# Mutating a nanobody against RlpA

The target is bacterial RlpA, a probable endolytic peptidoglycan transglycosylase: MGCVSHPRYRGKPITEKPKPSKPSKTVSPSPKYRSSQIGYTSYYAHKFHGRPTASGEIYDMNGLSAAHRELPLGTIIRVTHLSNGKSVVVKVNDRGPFVEGRILDLSLGAAKKLDMVDEGVARVKIEIVKSVN

The starting binder is a nanobody, numbered sequentially rather than by an antibody scheme: QWQLVESGGGLVQAGGSLRLSCTASGFISSNLYRGWYRQTAGNEREWVALIKADGRTKYADSVKGRFTISRDNAKNTVYLQMNSLKPEDTAVYYCTAFDPRRGIGGPIYWGQGTPVTVSS

A model of the two together, with the target as the first chain:
Amino acid sequence: MGCVSHPRYRGKPITEKPKPSKPSKTVSPSPKYRSSQIGYTSYYAHKFHGRPTASGEIYDMNGLSAAHRELPLGTIIRVTHLSNGKSVVVKVNDRGPFVEGRILDLSLGAAKKLDMVDEGVARVKIEIVKSVN
Amino acid sequence: QWQLVESGGGLVQAGGSLRLSCTASGFISSNLYRGWYRQTAGNEREWVALIKADGRTKYADSVKGRFTISRDNAKNTVYLQMNSLKPEDTAVYYCTAFDPRRGIGGPIYWGQGTPVTVSS
Repeated sequence: MGCVSHPRYRGKPITEKPKPSKPSKTVSPSPKYRSSQIGYTSYYAHKFHGRPTASGEIYDMNGLSAAHRELPLGTIIRVTHLSNGKSVVVKVNDRGPFVEGRILDLSLGAAKKLDMVDEGVARVKIEIVKSVN
Repeated sequence: QWQLVESGGGLVQAGGSLRLSCTASGFISSNLYRGWYRQTAGNEREWVALIKADGRTKYADSVKGRFTISRDNAKNTVYLQMNSLKPEDTAVYYCTAFDPRRGIGGPIYWGQGTPVTVSS
């Protein structure tokens, strides 16, 4: 049986306890998912470039994409780095991470836009910009 | 525990066709994505084709229009129809299964590989 390891990020987490997210403006019950979340992100290792994601799209390390455990594939989110205020808009096209404390893994291109590659792990807010339903 | 078993590889002339088969030897969930990779000598495996649980397909640019992936869930079998074969298609072809709920970081399940040689 073949086995593929979990994606690895380049650096060690610099620990900060996640702060509770402040509720954003209440939305109607139509969305099945929270409109925003706060947590930690890392990014995919180079070795995954060219492989199919959960959506069937091909991971492009230079693109703007993310993995999330539950958001529908195709969801467009804004990711804001809470320490430096930079943001990037990405498409959720994959599943994971399955590491405690992490809510997202970014493409390398998205991690570069957030200026978080050297950090390896960053605390972020994610906000739904466009749902697939 | 199921295993993936490829068949149908062999020697074929350029311009010819082959059909590869990949059968799971036990119960395999129809929710898994199935696919094919190939490996030429001295190189890393490269992705070739994917078929999703709902039947939608994706192909590497190098094979679009020439290769077709299909699945028969009743037979636990996935096929790769390879037409208009070229010498650069010479490789060992591996079938795969992948659970989309675990994403790209989850395990890829591999068959043993079936060699394909395309002579000029």

All structures here are computer predictions, and each outcome is calculated from the modelled interface rather than measured.

1. What does p.Lys58His do in the binder's CDR2? It is predicted to be harmless, with no clear gain. Histidine rests against target Gly56 just as lysine does, which suggests that this contact does not require a long, positively charged side chain. The starting design remains the best so far.

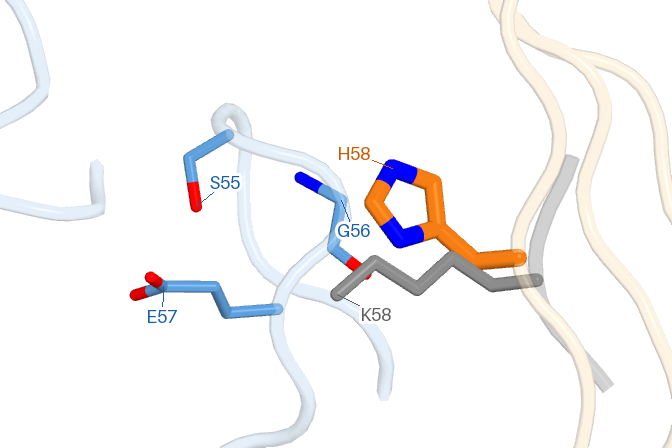
The p.Lys58His site, with the old side chain in gray, the new one in orange, and target Ser55, Gly56 and Glu57 in blue. Here and below, any dashes link polar atoms that lie close in one sampled model; the text follows the consensus of the predictions, so the two can differ.

2. How does p.Ile108Asn, in CDR3, compare? The variant ranks far worse. Isoleucine only grazes target Gly2, Cys3 and Arg51, yet with polar asparagine in its place the nanobody cannot be positioned with confidence. Such faint contacts do not explain so large a loss.

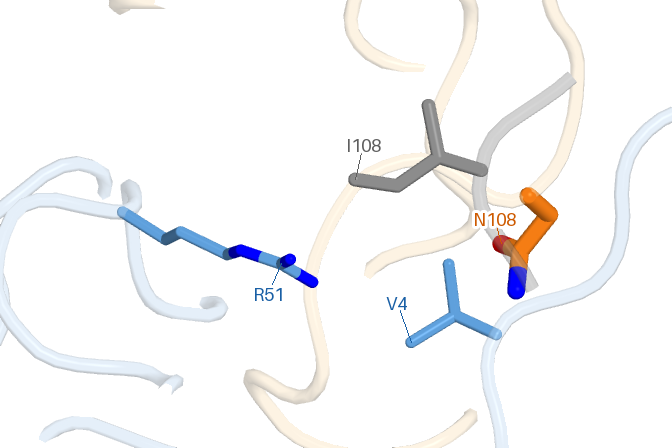
The p.Ile108Asn variant laid onto the earlier design's pose, with target Val4 and Arg51.

3. What happens when p.Gly106Asp adds an acidic side chain to CDR3? Predicted affinity falls sharply. The glycine has no consistent contact with the target, and the variant has no reliable binding mode. Glycine allows backbone angles that other residues resist, so the cost may lie in the loop's shape.

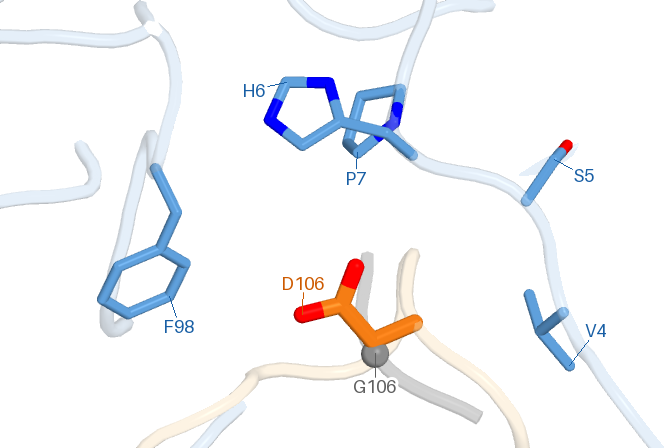
The p.Gly106Asp variant laid onto the earlier design's pose, with target Val4, Ser5, His6, Pro7 and Phe98.

4. How does CDR3 respond to p.Pro100Glu? The mutation is predicted to be very harmful. Proline sits against the small, nonpolar target Ala54, whereas the glutamate variant yields no trustworthy complex. Proline's ring also restrains the backbone, and the loop may depend on that stiffness.

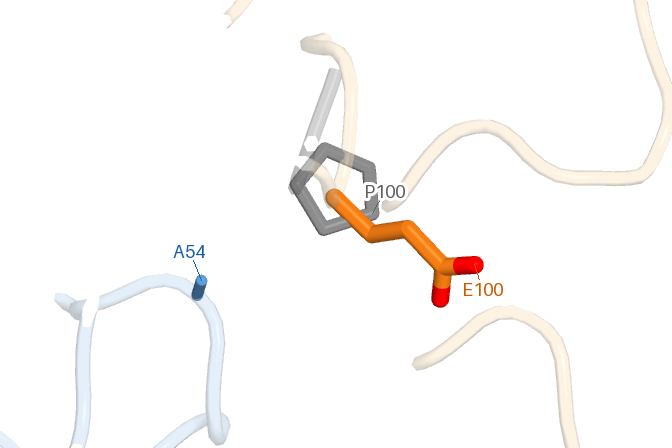
The p.Pro100Glu variant laid onto the earlier design's pose, with target Ala54.

5. What comes of reversing a CDR3 charge with p.Arg102Asp? The nanobody is far less likely to bind, by the model. Arginine only brushes target Arg95 and Phe98, and with aspartate the binder's placement becomes uncertain. An acid near a target arginine might look attractive, but proximity alone does not make a salt bridge.

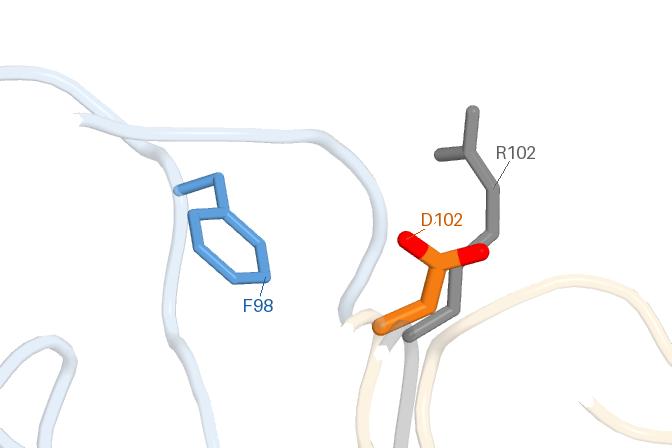
The p.Arg102Asp site with target Phe98.

6. Does shortening a CDR2 side chain through p.Leu50Val matter? It does: the variant heavily underperforms in silico. Leucine lies against target Pro52 and Gly56, while valine leaves the model without a convincing arrangement. Both are hydrophobic, but valine branches closer to the backbone and probably lacks the reach for this surface.

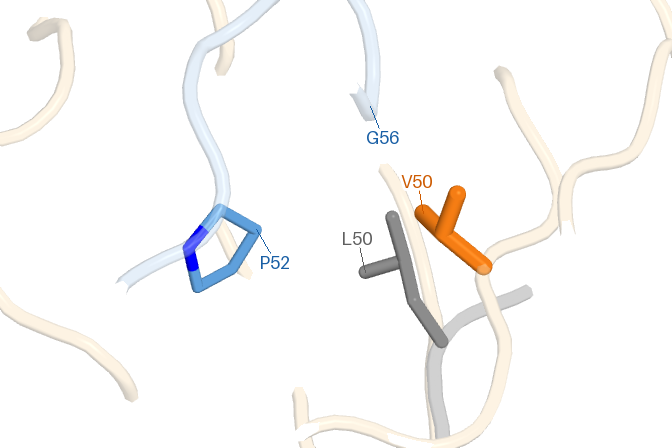
The p.Leu50Val site with target Pro52 and Gly56.

7. What follows from replacing a CDR3 aromatic ring with p.Phe98Met? The variant ranks better and becomes the best design so far. Phenylalanine presses on target Thr53, whereas methionine only skims target Pro52, and binder Pro100 eases away from target Ala54. A flexible, nonpolar chain may be easier to accommodate, though the contacts themselves do not account for the gain.

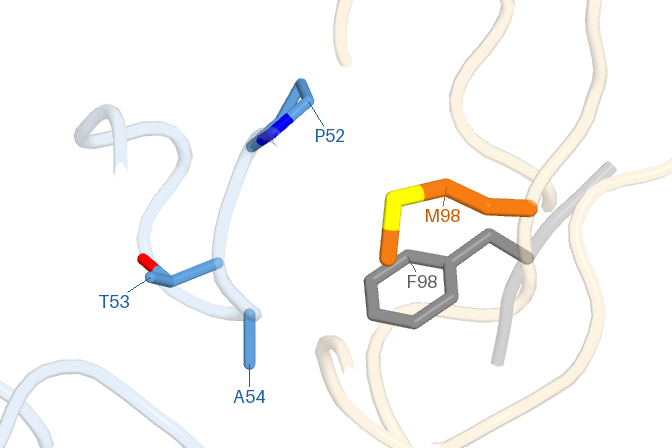
The p.Phe98Met site with target Pro52, Thr53 and Ala54.

8. With Met98 carried forward, how does p.Tyr33Leu fare in CDR1? Predicted affinity falls steeply. Tyrosine forms a hydrogen bond to the backbone of target Ala54, which leucine's side chain cannot do. Leucine makes only glancing contact with target Thr53 and Gly56, and the binder shifts, with its Pro100 back against target Ala54. The lost bond plausibly helps set the binder's position.

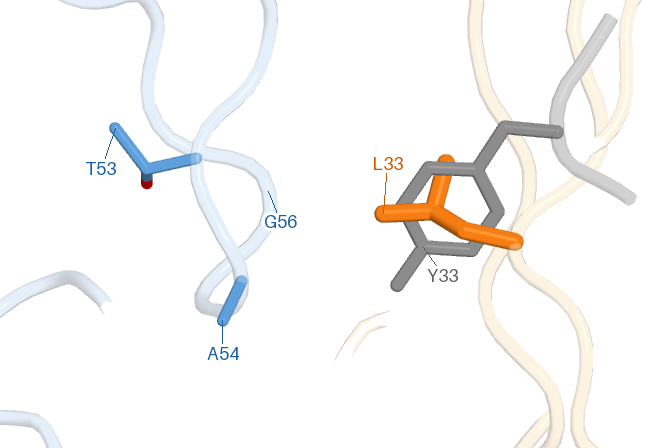
The p.Tyr33Leu site with target Thr53, Ala54 and Gly56.

9. What about p.Pro100Ile, a nonpolar exchange in CDR3? This variant ranks far worse. In the best design so far, proline makes only light contact with target Ala54 and Arg95, yet isoleucine leaves the binding mode unresolved. Since glutamate also fares badly, proline's backbone geometry seems more important than hydrophobicity alone.

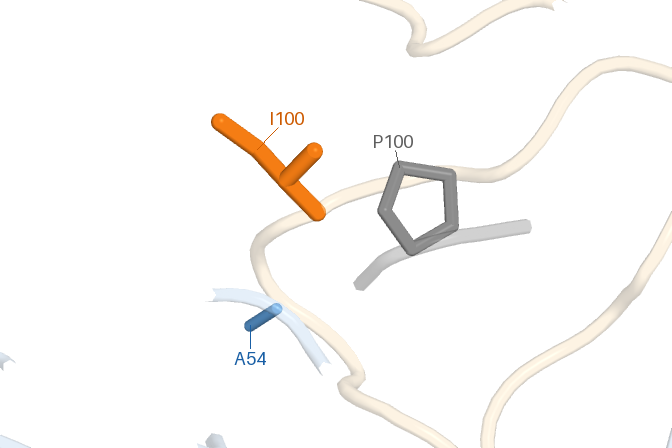
The p.Pro100Ile site with target Ala54.

10. What is the effect of removing a CDR3 charge with p.Arg101Leu? The model makes binding far less likely. Arginine has only marginal contact with target Arg95 and Phe98, and the leucine variant cannot be placed reliably. These contacts leave the size of the penalty unexplained.

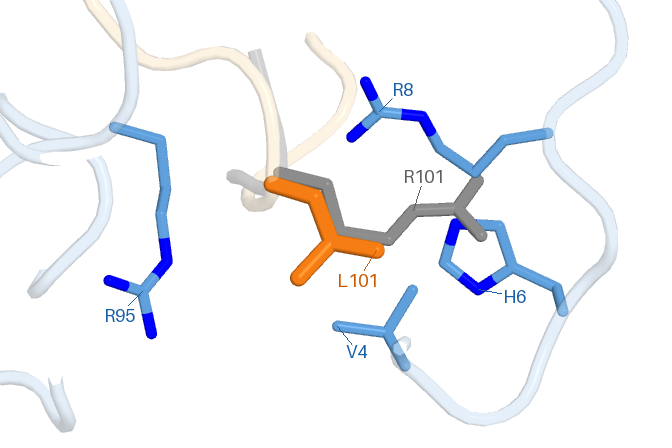
The p.Arg101Leu site with target Val4, His6, Arg8 and Arg95.

11. How does p.Lys58Tyr suit CDR2? It is predicted to be strongly harmful. Lysine lies against target Gly56, but no dependable complex emerges with tyrosine. Histidine is tolerated here, so neither losing lysine nor adding a ring is a sufficient explanation. Tyrosine's larger rigid group may simply not fit.

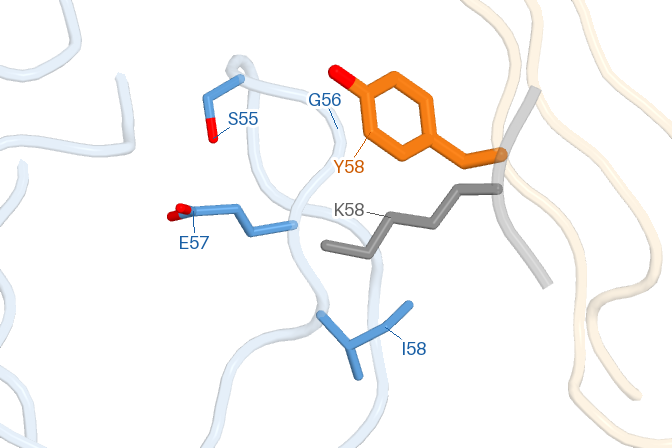
The p.Lys58Tyr site with target Ser55, Gly56, Glu57 and Ile58.

12. How does p.Lys58Asn suit the same position? It outperforms the best design so far in silico and takes its place. Where lysine just leans on target Gly56, asparagine makes a hydrogen bond to its backbone. Glycine leaves its backbone accessible, which likely suits a short amide. The gain comes even though binder Ile108 loses its packing against target Arg51.

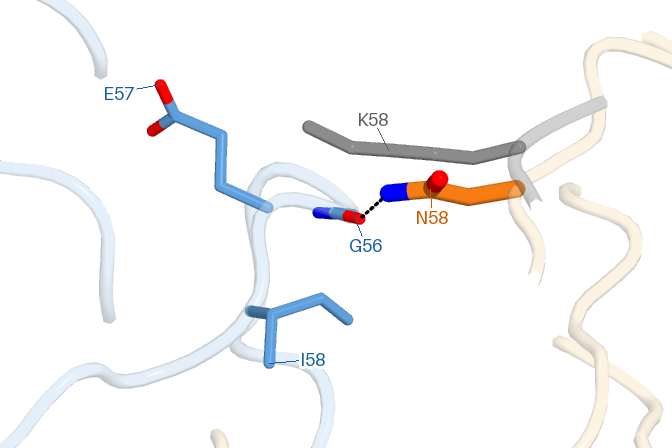
The p.Lys58Asn site with target Gly56, Glu57 and Ile58.

13. In a binder now carrying Asn58 and Met98, what does p.Pro100Met do? Predicted affinity falls a long way. Methionine settles against target Thr53 and Ala54, where proline only grazes target Ala54 and Arg95, so closer contact does not guarantee a better design. As with glutamate and isoleucine, the likelier issue is lost restraint on CDR3.

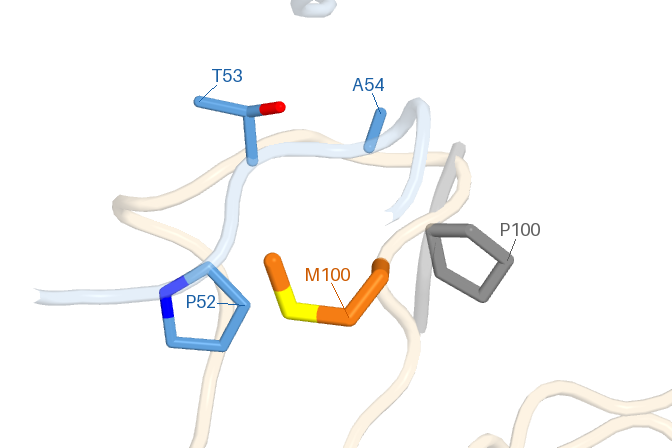
The p.Pro100Met site with target Pro52, Thr53 and Ala54.

14. Can p.Tyr33Thr substitute one hydroxyl for another in CDR1? The variant ranks far worse. Tyrosine both touches target Ala54 and bonds to its backbone, while threonine makes no lasting target contact. Binder Lys52 gains packing against target Ser55 without making up the difference. Taken with the leucine result, this suggests that the position needs both reach and a hydrogen-bonding tip.

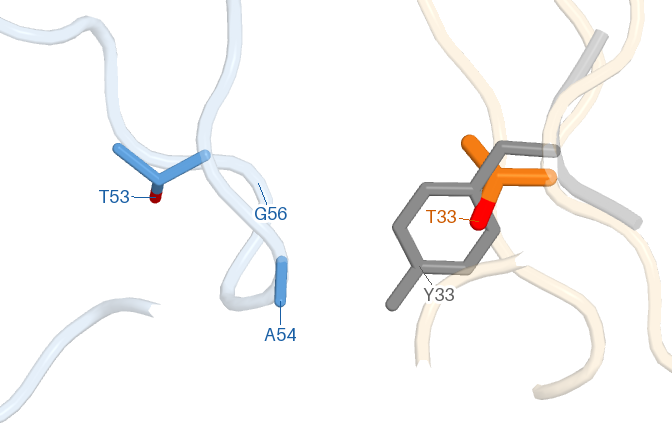
The p.Tyr33Thr site with target Thr53, Ala54 and Gly56.

15. What happens when p.Ile104Val trims a carbon from CDR3? Predicted affinity stays about level, and isoleucine is retained. Isoleucine nestles among target Tyr44, Phe48, Arg51, Pro52, Thr53, Tyr59 and Asp94. Valine gives up Pro52 and Tyr59 but keeps the rest, including a hydrogen bond from its backbone to Asp94. New packing of binder Pro100 on target Ala54, and binder Ile108 on target Arg51, may compensate.

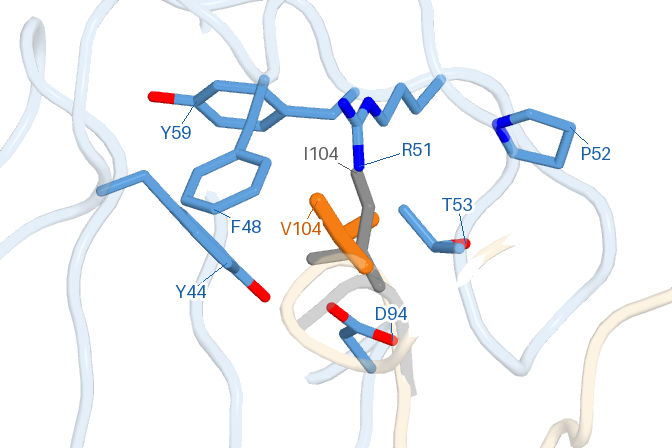
The p.Ile104Val site with target Tyr44, Phe48, Arg51, Pro52, Thr53, Tyr59 and Asp94.

16. What happens when p.Gly105Tyr adds a ring next door in CDR3? Predicted affinity rises, making this the best design so far. Glycine scarcely reaches target Phe48. Tyrosine fits against target Tyr44, Phe48, Gly96, Pro97, Phe98 and Asp105, and forms a hydrogen bond to that aspartate. Its ring probably suits the aromatic and proline surfaces while its hydroxyl finds a polar partner. Nearby, binder Arg102 gains packing against target Phe98, and binder Ile104 loses it against target Pro52.

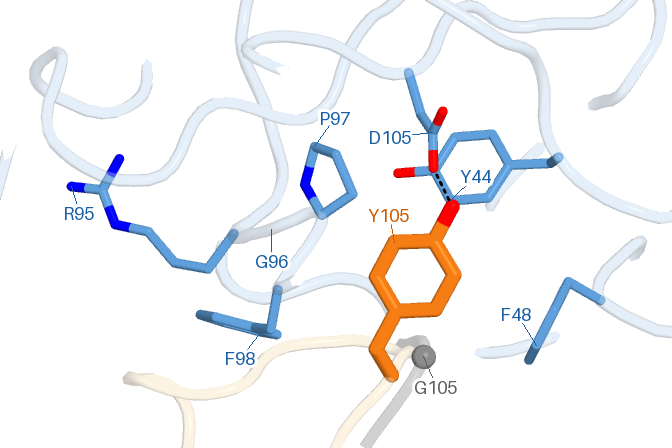
The p.Gly105Tyr site with target Tyr44, Phe48, Arg95, Gly96, Pro97, Phe98 and Asp105.

17. With Tyr105 also kept, how does p.Met98Gln perform in CDR3? It underperforms in silico by a wide margin. Methionine now sits firmly against target Pro52, which glutamine hardly meets, and binder Arg102 loses its packing on target Phe98. Glutamine is similar in length to methionine but polar. Given the phenylalanine comparison, the site appears to favor a chain that is both nonpolar and flexible.

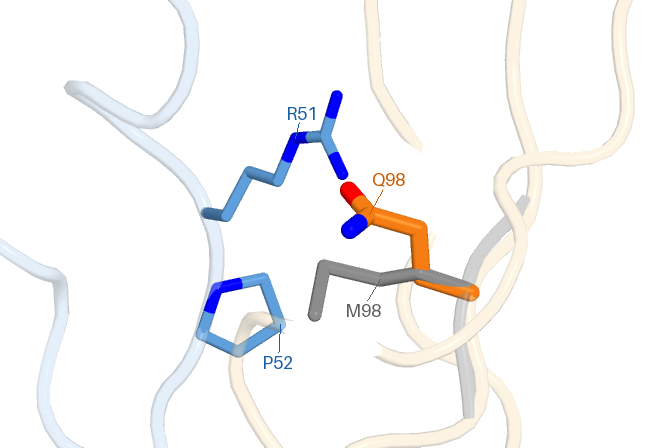
The p.Met98Gln site, with the old binder laid onto the new pose, beside target Arg51 and Pro52.

18. How does p.Ile104Phe, also in CDR3, compare? The variant ranks far worse. Phenylalanine keeps the backbone hydrogen bond to target Asp94 and the contacts with target Tyr44, Phe48, Arg51 and Tyr59, trading packing on Asp94 for Pro52 and Thr53. However, binder Tyr105 loses its packing against target Phe48 and Asp105. Since the smaller valine is tolerated in an earlier design, the bulky ring may be crowding its neighbor.

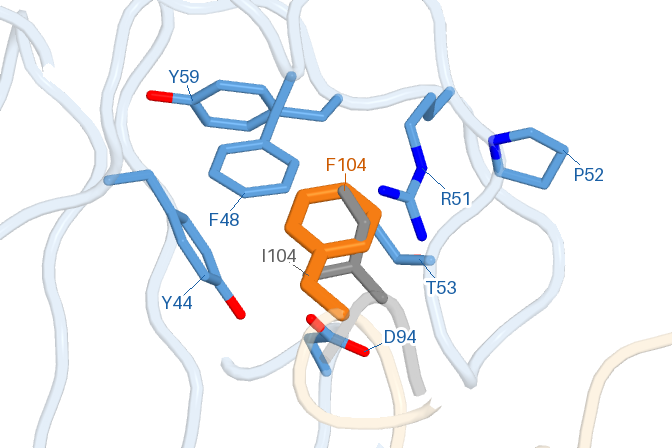
The p.Ile104Phe site with target Tyr44, Phe48, Arg51, Pro52, Thr53, Tyr59 and Asp94.

The best design overall carries p.Lys58Asn/p.Phe98Met/p.Gly105Tyr. It ranks far better than the starting nanobody, and its interface is predicted with confidence.

Its sequence is: QWQLVESGGGLVQAGGSLRLSCTASGFISSNLYRGWYRQTAGNEREWVALIKADGRTNYADSVKGRFTISRDNAKNTVYLQMNSLKPEDTAVYYCTAMDPRRGIYGPIYWGQGTPVTVSS

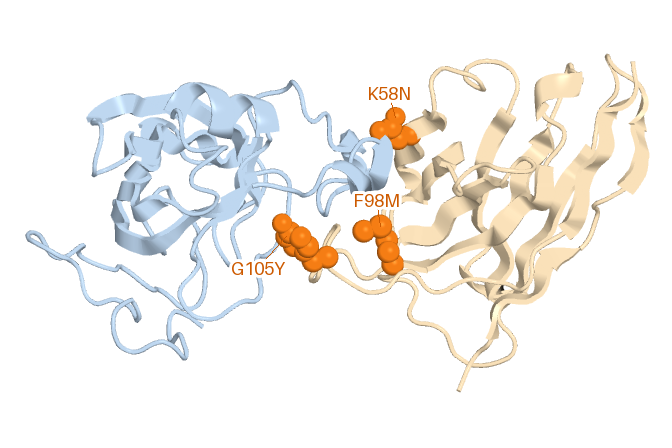
The whole final complex, with the target in pale blue, the binder in pale orange, and side chains that differ from the start as orange spheres.

The predictions favor a binder that covers the target's aromatic patch around Tyr44 and Phe48 with neighboring CDR3 residues. Binder position 104 suits a compact, branched hydrophobic residue, isoleucine or valine, with its backbone bonded to target Asp94. Position 105 suits tyrosine, which extends the contact to target Pro97 and Phe98 and bonds to target Asp105. Binder Arg102 also rests on target Phe98.

Along the target stretch from Pro52 to Ile58, the model favors hydrogen bonds to the backbone: binder Tyr33 to target Ala54, binder Lys52 to target Ser55, and binder Asn58 to target Gly56. Nonpolar packing completes this side, with binder Leu50, Met98 and framework Trp47 gathered around target Pro52. The roles of binder Trp47 and Lys52 rest on modelled contacts alone, since no variant changes them.

In the binder, the predictions argue against shorter side chains at 33 and 50, tyrosine at 58, phenylalanine at 104 and a polar amide at 98. They also favor keeping Pro100, Arg101, Arg102, Gly106 and Ile108 in CDR3, where every replacement tried is predicted to be very harmful even when the original residue makes little contact with the target.